User: A single arginine stands out among the acidic, polar and nonpolar residues of a site on HapK, a REDY-like protein from Actinomycetes. I have a 75-residue minibinder for that site.

Target: MLRAVYVRTLKPGVTDEQFIEAWMPPGTTLDSYPARVSISHSLTDERQVISVFEVDIPAEHLADALPGLVHPDSAQRLSEVVESTQLEAVYEEATSFGKPHQSGFVSPPTRS

Starting binder: NLPELSYDQALAQAQAQVARVRAAREAAKSGSKRANTEEGLELFALYGLPERLFIRMKSKADRQRVYDRVMELLQ

A model of the two together, with the target as the first chain:
């Protein structure tokens, strides 16, 4: 499992839809995208976003996978919605554990 | 607040990254997992480079010229 991690500050007034549209490949929908993506906003700077792309491939296949994950014009389009980029890096998962992600509310632990 | 980049400054940085990608592609012909990983990392850096450079350039025409040169050199 690889994780491509971006920390970006969006230009004022840019919506998540505009940001996603800048890099989403043509003919691809949110449901058909070939990797899991999360986009999270900073609680202290609403314009700062973290994007994490989870790509379930070994690191030696990264070069083959990259062209299919971004819009051909993403560089131009992103330059019109991103003010600055603070981090851009790829990580290989070493270990994972704990409770899986859940789609619903999780009951709080017993308090007595 | 970021300093503006000229076409020549942006192109020089882009050409340096393309050279790194080409060297990594040549090394990856060995087929080793390490060499293939390094090629992927250099290509990843190249894919992010135009965004980082283009944010600092005011001329859309200059951004397009840098992008076209990168794609040409990468062929």
């Amino acid at each position: 499992m690889l994780r491509a991690v971006y920390v970006r500050t969006l230009k004022p007034g840019v919506t998540d839809e505009q940001f996603i549209e800048a890099w989403m490949p043509p003919g691809t929908t949110l449901d058909s995208y070939p990797a899991r993506v999360s986009i999270s906003h900073s609680l202290t700077d609403e314009r700062q976003v973290i994007s994490v792309f989870e790509v379930d491939i070994p690191a030696e296949h990264l070069a083959d996978a990259l062209p299919g994950l971004v819009h051909p014009d993403s560089a131009q389009r992103l330059s019109e919605v991103v003010e600055s980029t603070q981090l851009e890096a790829v990580y290989e998962e070493a270990t994972s554990f704990g409770k899986p992600h859940q789609s619903g509310f999780v009951s709080p632990p017993t308090r007595s | 607040n970021l300093p503006e980049l000229s076409y020549d400054q942006a192109l020089a940085q882009a050409q340096a990254q393309v050279a790194r990608v080409r060297a990594a592609r040549e090394a990856a012909k060995s087929g080793s997992k390490r060499a293939n990983t390094e090629e992927g990392l250099e290509l990843f850096a190249l894919y992010g480079l135009p965004e980082r450079l283009f944010i600092r350039m005011k001329s859309k025409a200059d951004r397009q010229r840098v992008y076209d040169r990168v794609m040409e050199l990468l062929q």

How should I read the comparisons between variants?

Expert: Every structure and binding effect here is computed, with nothing measured. Each variant is made from the baseline, the best design so far, and compared with it. All swaps are in the binder.

User: Rate glycine 40 to isoleucine with glutamine 64 to leucine: helps, hurts, or neutral?

Expert: Hurts badly, by prediction. Gly40, on the binder's second helix, grazes target Leu62, Ala63 and Leu66, while Gln64, on the third, hydrogen-bonds to target Gln76. The variant has no reliable docked arrangement. Isoleucine may not fit where glycine does, but neither swap is isolated.

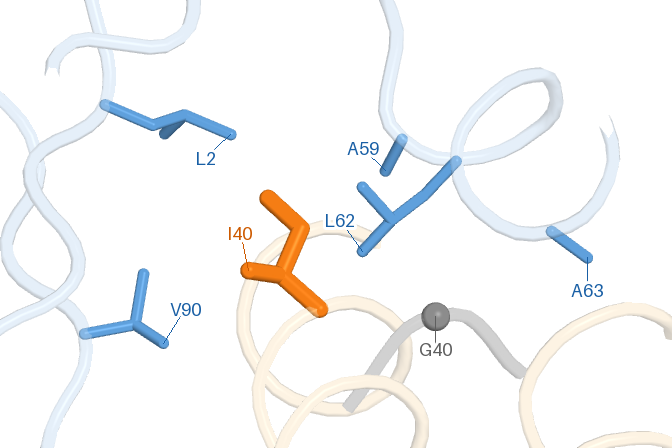
Glycine 40 to isoleucine, with the old residue gray, the new orange, and target residues including Leu62 and Ala63 blue. Throughout, dashed lines are the polar contacts of just the one model drawn; the text goes by what most predictions agree on, which may be fewer bonds.

User: Rate threonine 37 to tryptophan plus glycine 48 to tyrosine as a modification.

Expert: Very harmful, most likely. Thr37 rests on target Ala59 and hydrogen-bonds to the Glu60 backbone, and binder Gly48 bonds through its backbone to target Glu88. Afterward the binder cannot be placed with confidence, perhaps because the large rings crowd the interface.

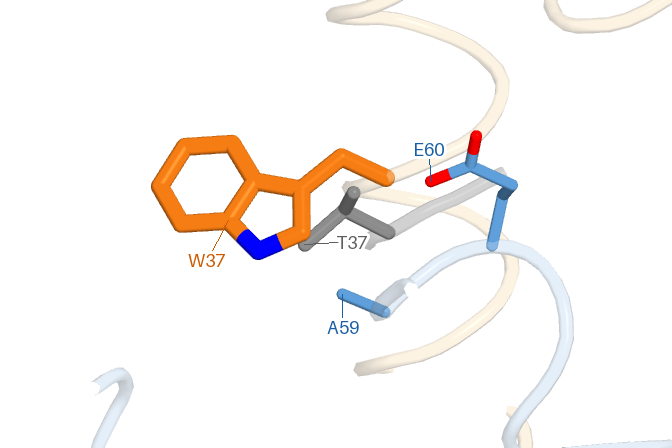
Threonine 37 to tryptophan, beside target Ala59 and Glu60.

User: Is the variant with arginine 52 to threonine and isoleucine 55 to serine worse at binding than the baseline?

Expert: Yes, it is predicted to be worse. Binder position 52 trades a salt bridge with target Glu88 for contact with Thr85. Ile55 lies against target Val82 and Ser84, whereas serine only skims Glu83 and Ser84. Both replacements may be too short.

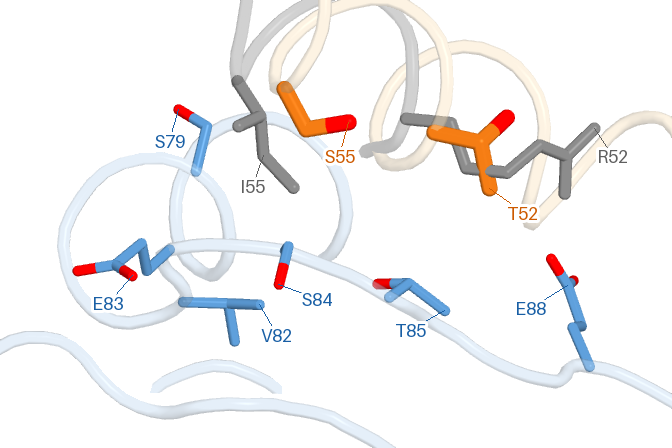
Arginine 52 to threonine and isoleucine 55 to serine, near target Val82, Ser84, Thr85 and Glu88.

User: True or false: leucine 2 to arginine with leucine 41 to phenylalanine would boost affinity.

Expert: False; predicted affinity goes down. Binder position 2 makes no lasting contact, and either residue at 41 only brushes target Leu62 and Val90. Binder Arg63 gains a hydrogen bond to target Ser79, while Ile55 leaves target Ser84. These shifts don't clearly explain the drop.

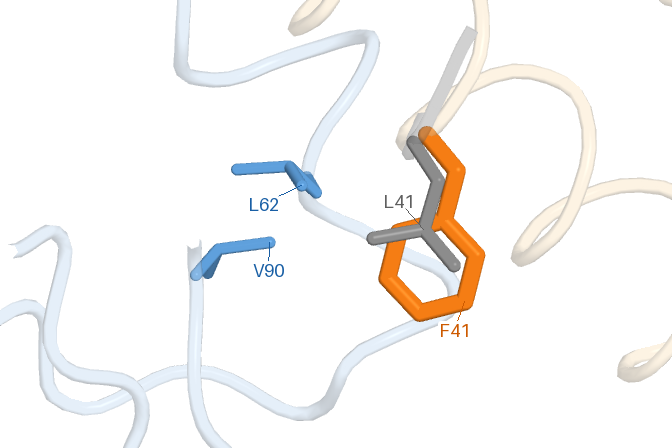
Leucine 41 to phenylalanine, beside target Leu62 and Val90.

User: Does asparagine 1 to serine with tyrosine 67 to glutamine reduce affinity?

Expert: No, it raises computed affinity, and this variant becomes the baseline. The contacts don't show why. Binder position 1 has no stable partner either way, Gln67 gives up tyrosine's hydrogen bond to the target's Pro72 backbone, and binder Gln64 loses its bond to target Gln76.

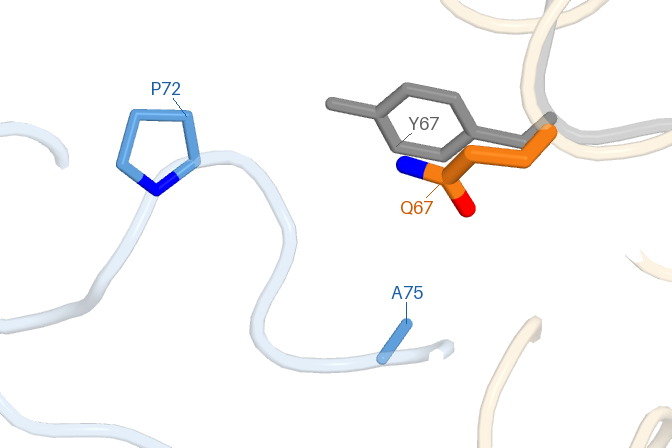
Tyrosine 67 to glutamine, near target Pro72 and Ala75.

User: Following asparagine 36 to tyrosine, phenylalanine 44 to valine and tyrosine 47 to glutamine, how does the binder compare?

Expert: It is predicted to bind far worse. Phe44 spans target Ala4, Tyr6, Leu66, Glu88, Ala89 and Val90, of which valine reaches only Leu66 and Val90. Gln47 keeps target Val70 but loses Leu66 and Pro67, while Tyr36 stays on target Glu60. Lost aromatic coverage of a largely nonpolar surface is a plausible cause.

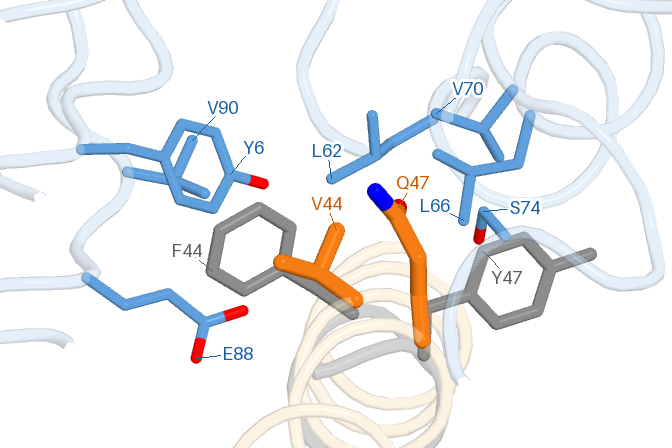
Phenylalanine 44 to valine and tyrosine 47 to glutamine, with target Tyr6, Leu66, Val70 and Val90.

User: Rate threonine 37 to isoleucine with phenylalanine 44 to leucine: helps, hurts, or neutral?

Expert: Hurts, in the prediction. Ile37 touches target Ala59 and Glu60 without threonine's hydrogen bond. Leu44 retains only target Leu66 and Val90, and binder Tyr47 slips off target Pro67. Hydrophobicity alone seems a poor substitute for the broad, flat ring.

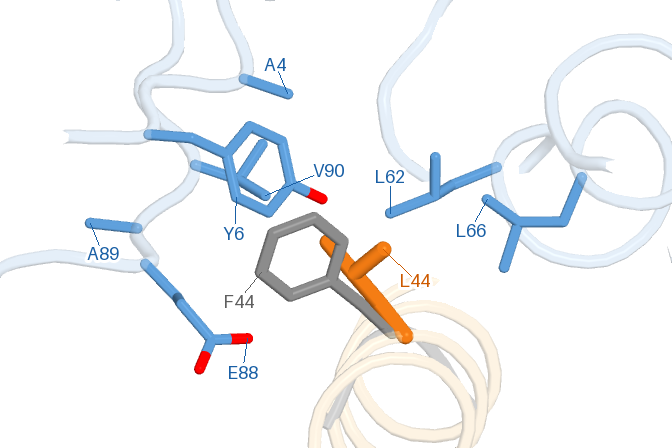
Phenylalanine 44 to leucine, among target Tyr6, Leu66, Glu88 and Val90.

User: How do you rate glycine 40 to tryptophan with arginine 52 to tyrosine?

Expert: Very harmful, most likely. No dependable complex emerges, so the new contacts are unknown. Tryptophan presumably overfills the space between binder Gly40 and the target helix, and tyrosine lacks the charge for a salt bridge with target Glu88.

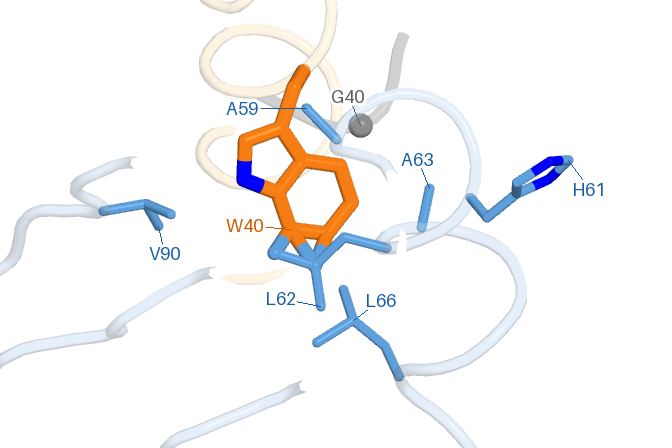
Glycine 40 to tryptophan, near target Leu62, Ala63 and Leu66.

User: Is the variant with leucine 43 to glycine and glutamate 51 to arginine a worse binder?

Expert: Yes, far worse as modelled, with no trustworthy bound structure. In the baseline, Leu43 covers target Ala63 and Leu66. Glu51 forms a salt bridge with target Arg8, hydrogen-bonds to Thr85 and leans on Leu78. Arginine there could repel target Arg8, while glycine removes packing and may loosen the helix.

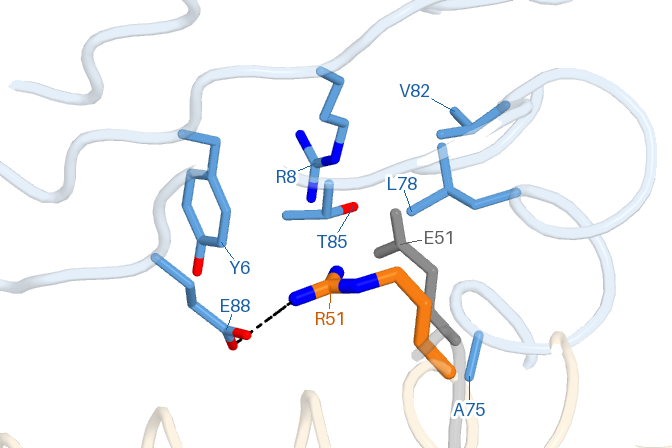
Glutamate 51 to arginine, near target Arg8, Leu78 and Thr85.

User: True or false: tyrosine 47 to isoleucine with glycine 48 to arginine would boost affinity.

Expert: False; computed affinity falls. Ile47 holds target Leu66 but loses Pro67 and Val70. Where glycine only grazes target Glu88, Arg48 forms a salt bridge with it and meets Tyr6, but it also approaches the target's positive Arg8. Repulsion, the missing ring or both may outweigh the gains.

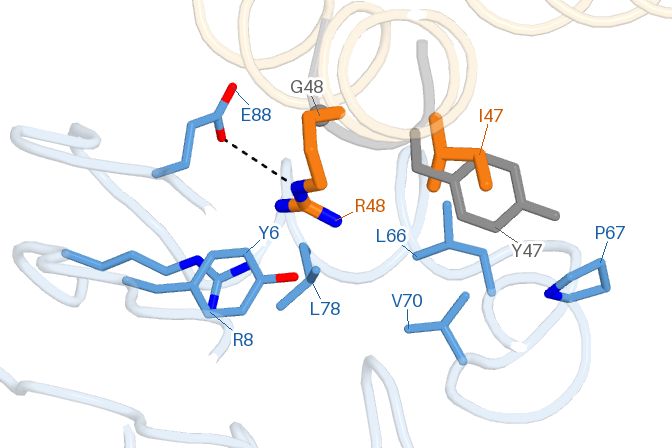
Tyrosine 47 to isoleucine and glycine 48 to arginine, with target Arg8, Leu66, Val70 and Glu88.

User: Do glutamate 38 to glutamine, proline 50 to leucine and isoleucine 55 to glutamine reduce affinity?

Expert: No, they raise predicted affinity greatly, and all three enter the baseline. Gln55 keeps the contact with target Ser84 and adds a hydrogen bond to Thr85. Leu50 touches target Ala75 less than proline does, and binder position 38 still has no steady partner. Binder Gln64 and Gln67 engage target Gln76, though Leu43 loses target Ala63 and Tyr47 loses target Pro67. Removing a proline may steady the helix, and the new bonds may help, but no swap can take sole credit.

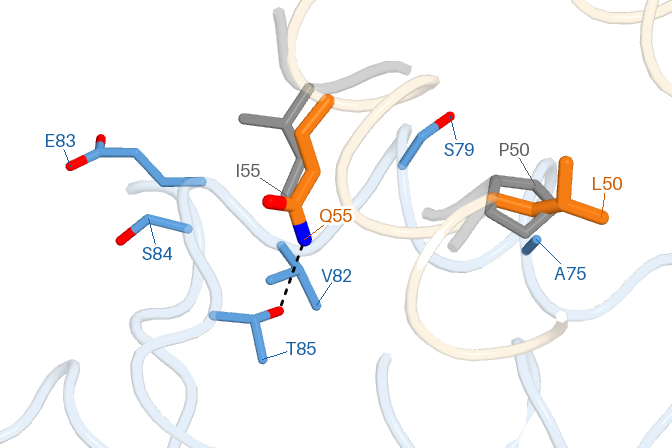
Proline 50 to leucine and isoleucine 55 to glutamine, with target Ala75, Ser84 and Thr85.

User: Following leucine 50 to tryptophan and phenylalanine 54 to valine, how does binding compare?

Expert: It is expected to be worse. Trp50 sits more fully on target Ala75, but Val54 keeps only that alanine and loses target Gln76. Binder Glu51 also parts from target Leu78. A ring at 50 apparently cannot replace one at 54.

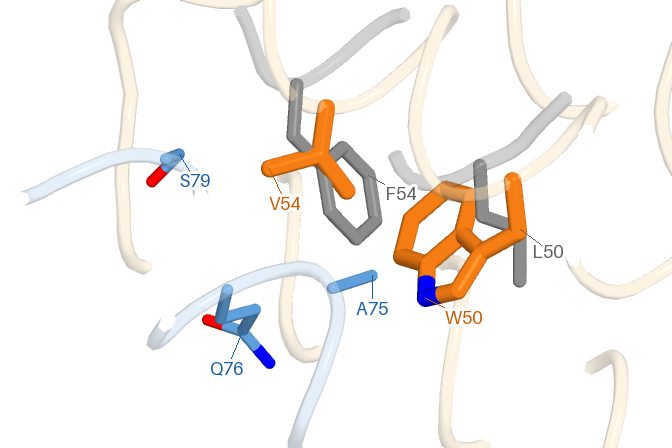
Leucine 50 to tryptophan and phenylalanine 54 to valine, near target Ala75, Gln76 and Ser79.

User: Rate asparagine 36 to lysine, glutamate 39 to tyrosine and glutamine 67 to leucine: helps, hurts, or neutral?

Expert: Neutral, by prediction, so the baseline stays. Lys36 and Tyr39 preserve the contacts with target Glu60 and Ala63, respectively. Leu67 leaves target Gln76 and skims Asp73, while binder Lys60 picks up that glutamine. These positions look tolerant, though opposing effects could cancel.

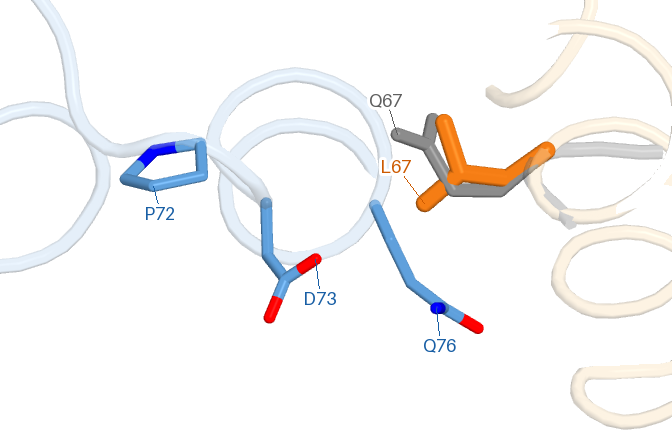
Glutamine 67 to leucine, near target Pro72, Asp73 and Gln76.

User: Rate glycine 40 to leucine with arginine 63 to tyrosine as a modification.

Expert: Very harmful, most likely. Leu40 presses on target Leu2 and Leu62, while binder Lys33 and Thr37 lose contacts around target Ala59 and Glu60, suggesting that the added bulk displaces the helix. Tyr63 also forfeits arginine's salt bridge with target Glu80 and merely brushes Ala75.

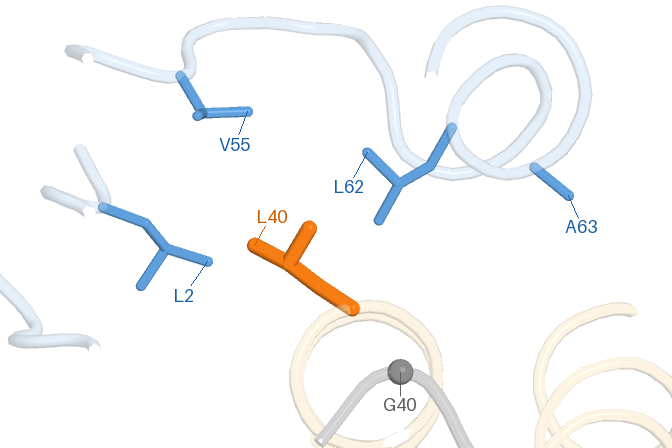
Glycine 40 to leucine, with target Leu2, Leu62 and Ala63.

User: Is binding worse with phenylalanine 44 to methionine, phenylalanine 54 to tyrosine and glutamine 67 to tyrosine?

Expert: Yes, modelled binding is worse. Met44 reaches target Leu62, Leu66 and Val90 but gives up Tyr6, Glu88 and Ala89. Tyr54 keeps target Ala75 and Gln76, whereas Tyr67 drifts off that glutamine. As with valine and leucine, the missing ring at 44 is a likely contributor.

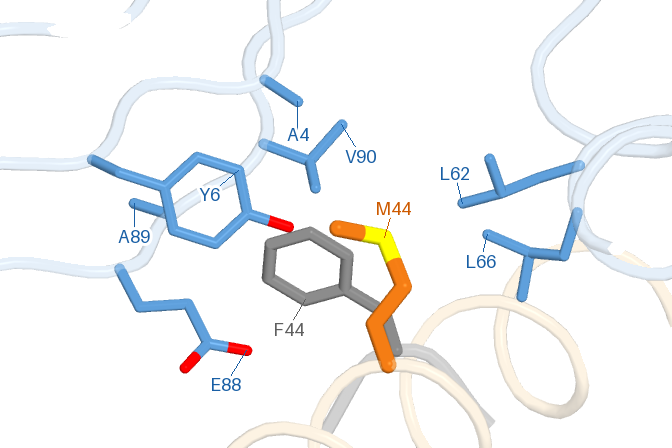
Phenylalanine 44 to methionine, among target Tyr6, Leu62, Leu66 and Val90.

User: True or false: glycine 40 to isoleucine with glutamine 67 to threonine would boost affinity.

Expert: False; predicted affinity drops sharply. Ile40 lodges against target Leu2, Ala59 and Leu62, and binder Lys33 and Thr37 lose the same contacts as with leucine. Thr67 shifts from target Gln76 to Asp73. The recurring pattern suggests that glycine lets the helices lie close together.

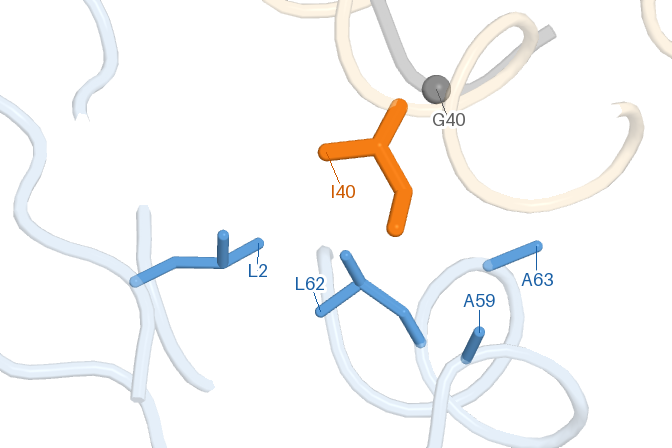
Glycine 40 to isoleucine, with target Leu2, Ala59, Leu62 and Ala63.

User: Do threonine 37 to arginine, glutamine 55 to arginine and glutamine 67 to phenylalanine reduce affinity?

Expert: No, computed affinity stays about level, and the baseline stands. Arg55 keeps target Ser84 and the Thr85 hydrogen bond, adding Ser79, Val82 and Glu83. Arg37 stays on target Ala59 without bonding to Glu60, and Phe67 moves to target Pro72. Binder Glu51 loses its own bond to target Thr85, so gains and losses may balance.

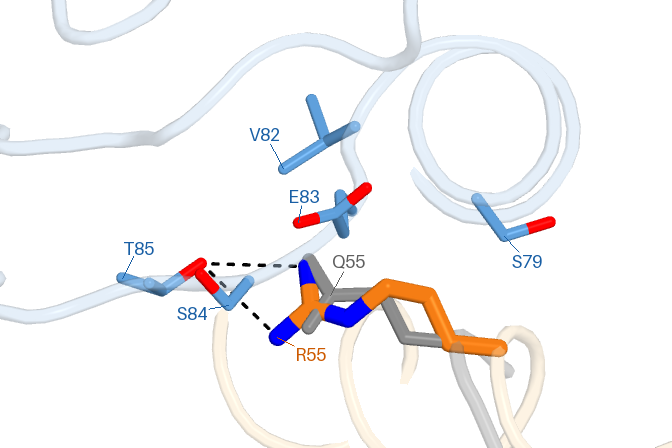
Glutamine 55 to arginine, near target Ser79, Val82, Ser84 and Thr85.

User: Following glutamate 39 to aspartate and glutamate 51 to leucine, how does the binder compare?

Expert: It is predicted to bind worse. Asp39 still meets target Ala63. Leu51 lies against target Leu78 and Ser79 but cannot pair with Arg8 or hydrogen-bond to Thr85. Binder Gln55 gains bonds to the target backbone at Val82 and Glu83, apparently too little compensation.

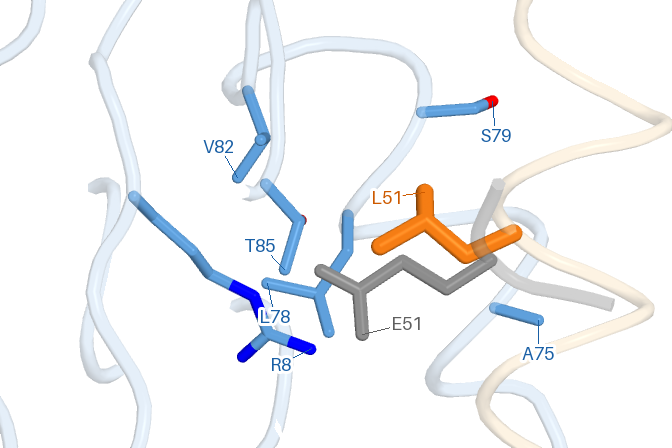
Glutamate 51 to leucine, with target Arg8, Leu78, Ser79 and Thr85.

User: Rate serine 1 to asparagine, threonine 37 to isoleucine and glutamate 39 to tryptophan: helps, hurts, or neutral?

Expert: Neutral, as computed, so none is kept. Asn1 has no lasting contact, Trp39 stays on target Ala63, and Ile37 replaces the bond to target Glu60 with packing. This tolerance hints that Leu44 is the costlier swap in its earlier pairing with Ile37.

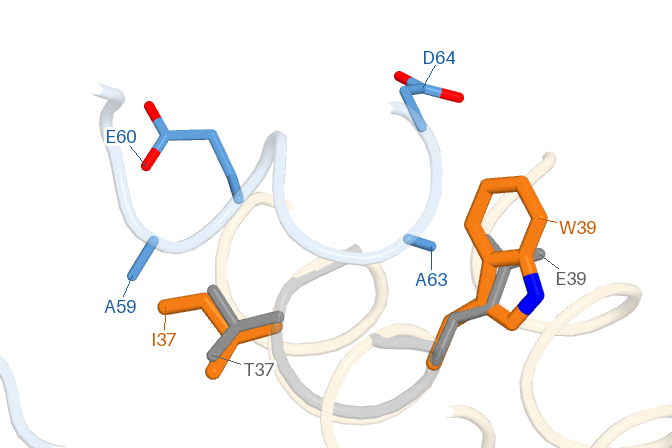
Threonine 37 to isoleucine and glutamate 39 to tryptophan, near target Ala59, Glu60 and Ala63.

User: Which design comes out best overall?

Expert: The one combining asparagine 1 to serine, glutamate 38 to glutamine, proline 50 to leucine, isoleucine 55 to glutamine and tyrosine 67 to glutamine. It is predicted to bind far better than the start, with a confidently modelled interface.

Its sequence: SLPELSYDQALAQAQAQVARVRAAREAAKSGSKRANTQEGLELFALYGLLERLFQRMKSKADRQRVQDRVMELLQ

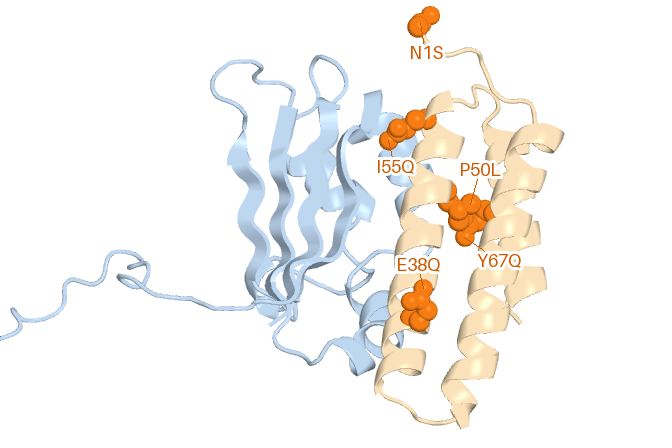
The whole final complex, with the target pale blue, the binder pale orange and side chains that differ from the start as orange spheres.

User: What does this target want from a binder?

Expert: Because the swaps come in groups, lessons about single positions are inferences. The predictions favor an interface carried by the binder's second helix, with Phe44 spread across target Tyr6, Leu66 and Glu88 through Val90. Binder Leu43 and Tyr47 extend that cover over target Leu66 and Val70, and a ring at 54 suits target Ala75 and Gln76.

Around that core, they favor matched charges: binder Glu51 with target Arg8, Arg52 with target Glu88, and Arg63 with target Glu80. Binder position 55 suits a long polar side chain that reaches target Thr85, while 36, 37 and 39 appear permissive.

The predictions argue against shrinking the aromatic residues, breaking those salt bridges and, more tentatively, leaving proline at 50. They also favor glycine at binder positions 48 and especially 40, where every variant with a bulky replacement is predicted to bind far worse.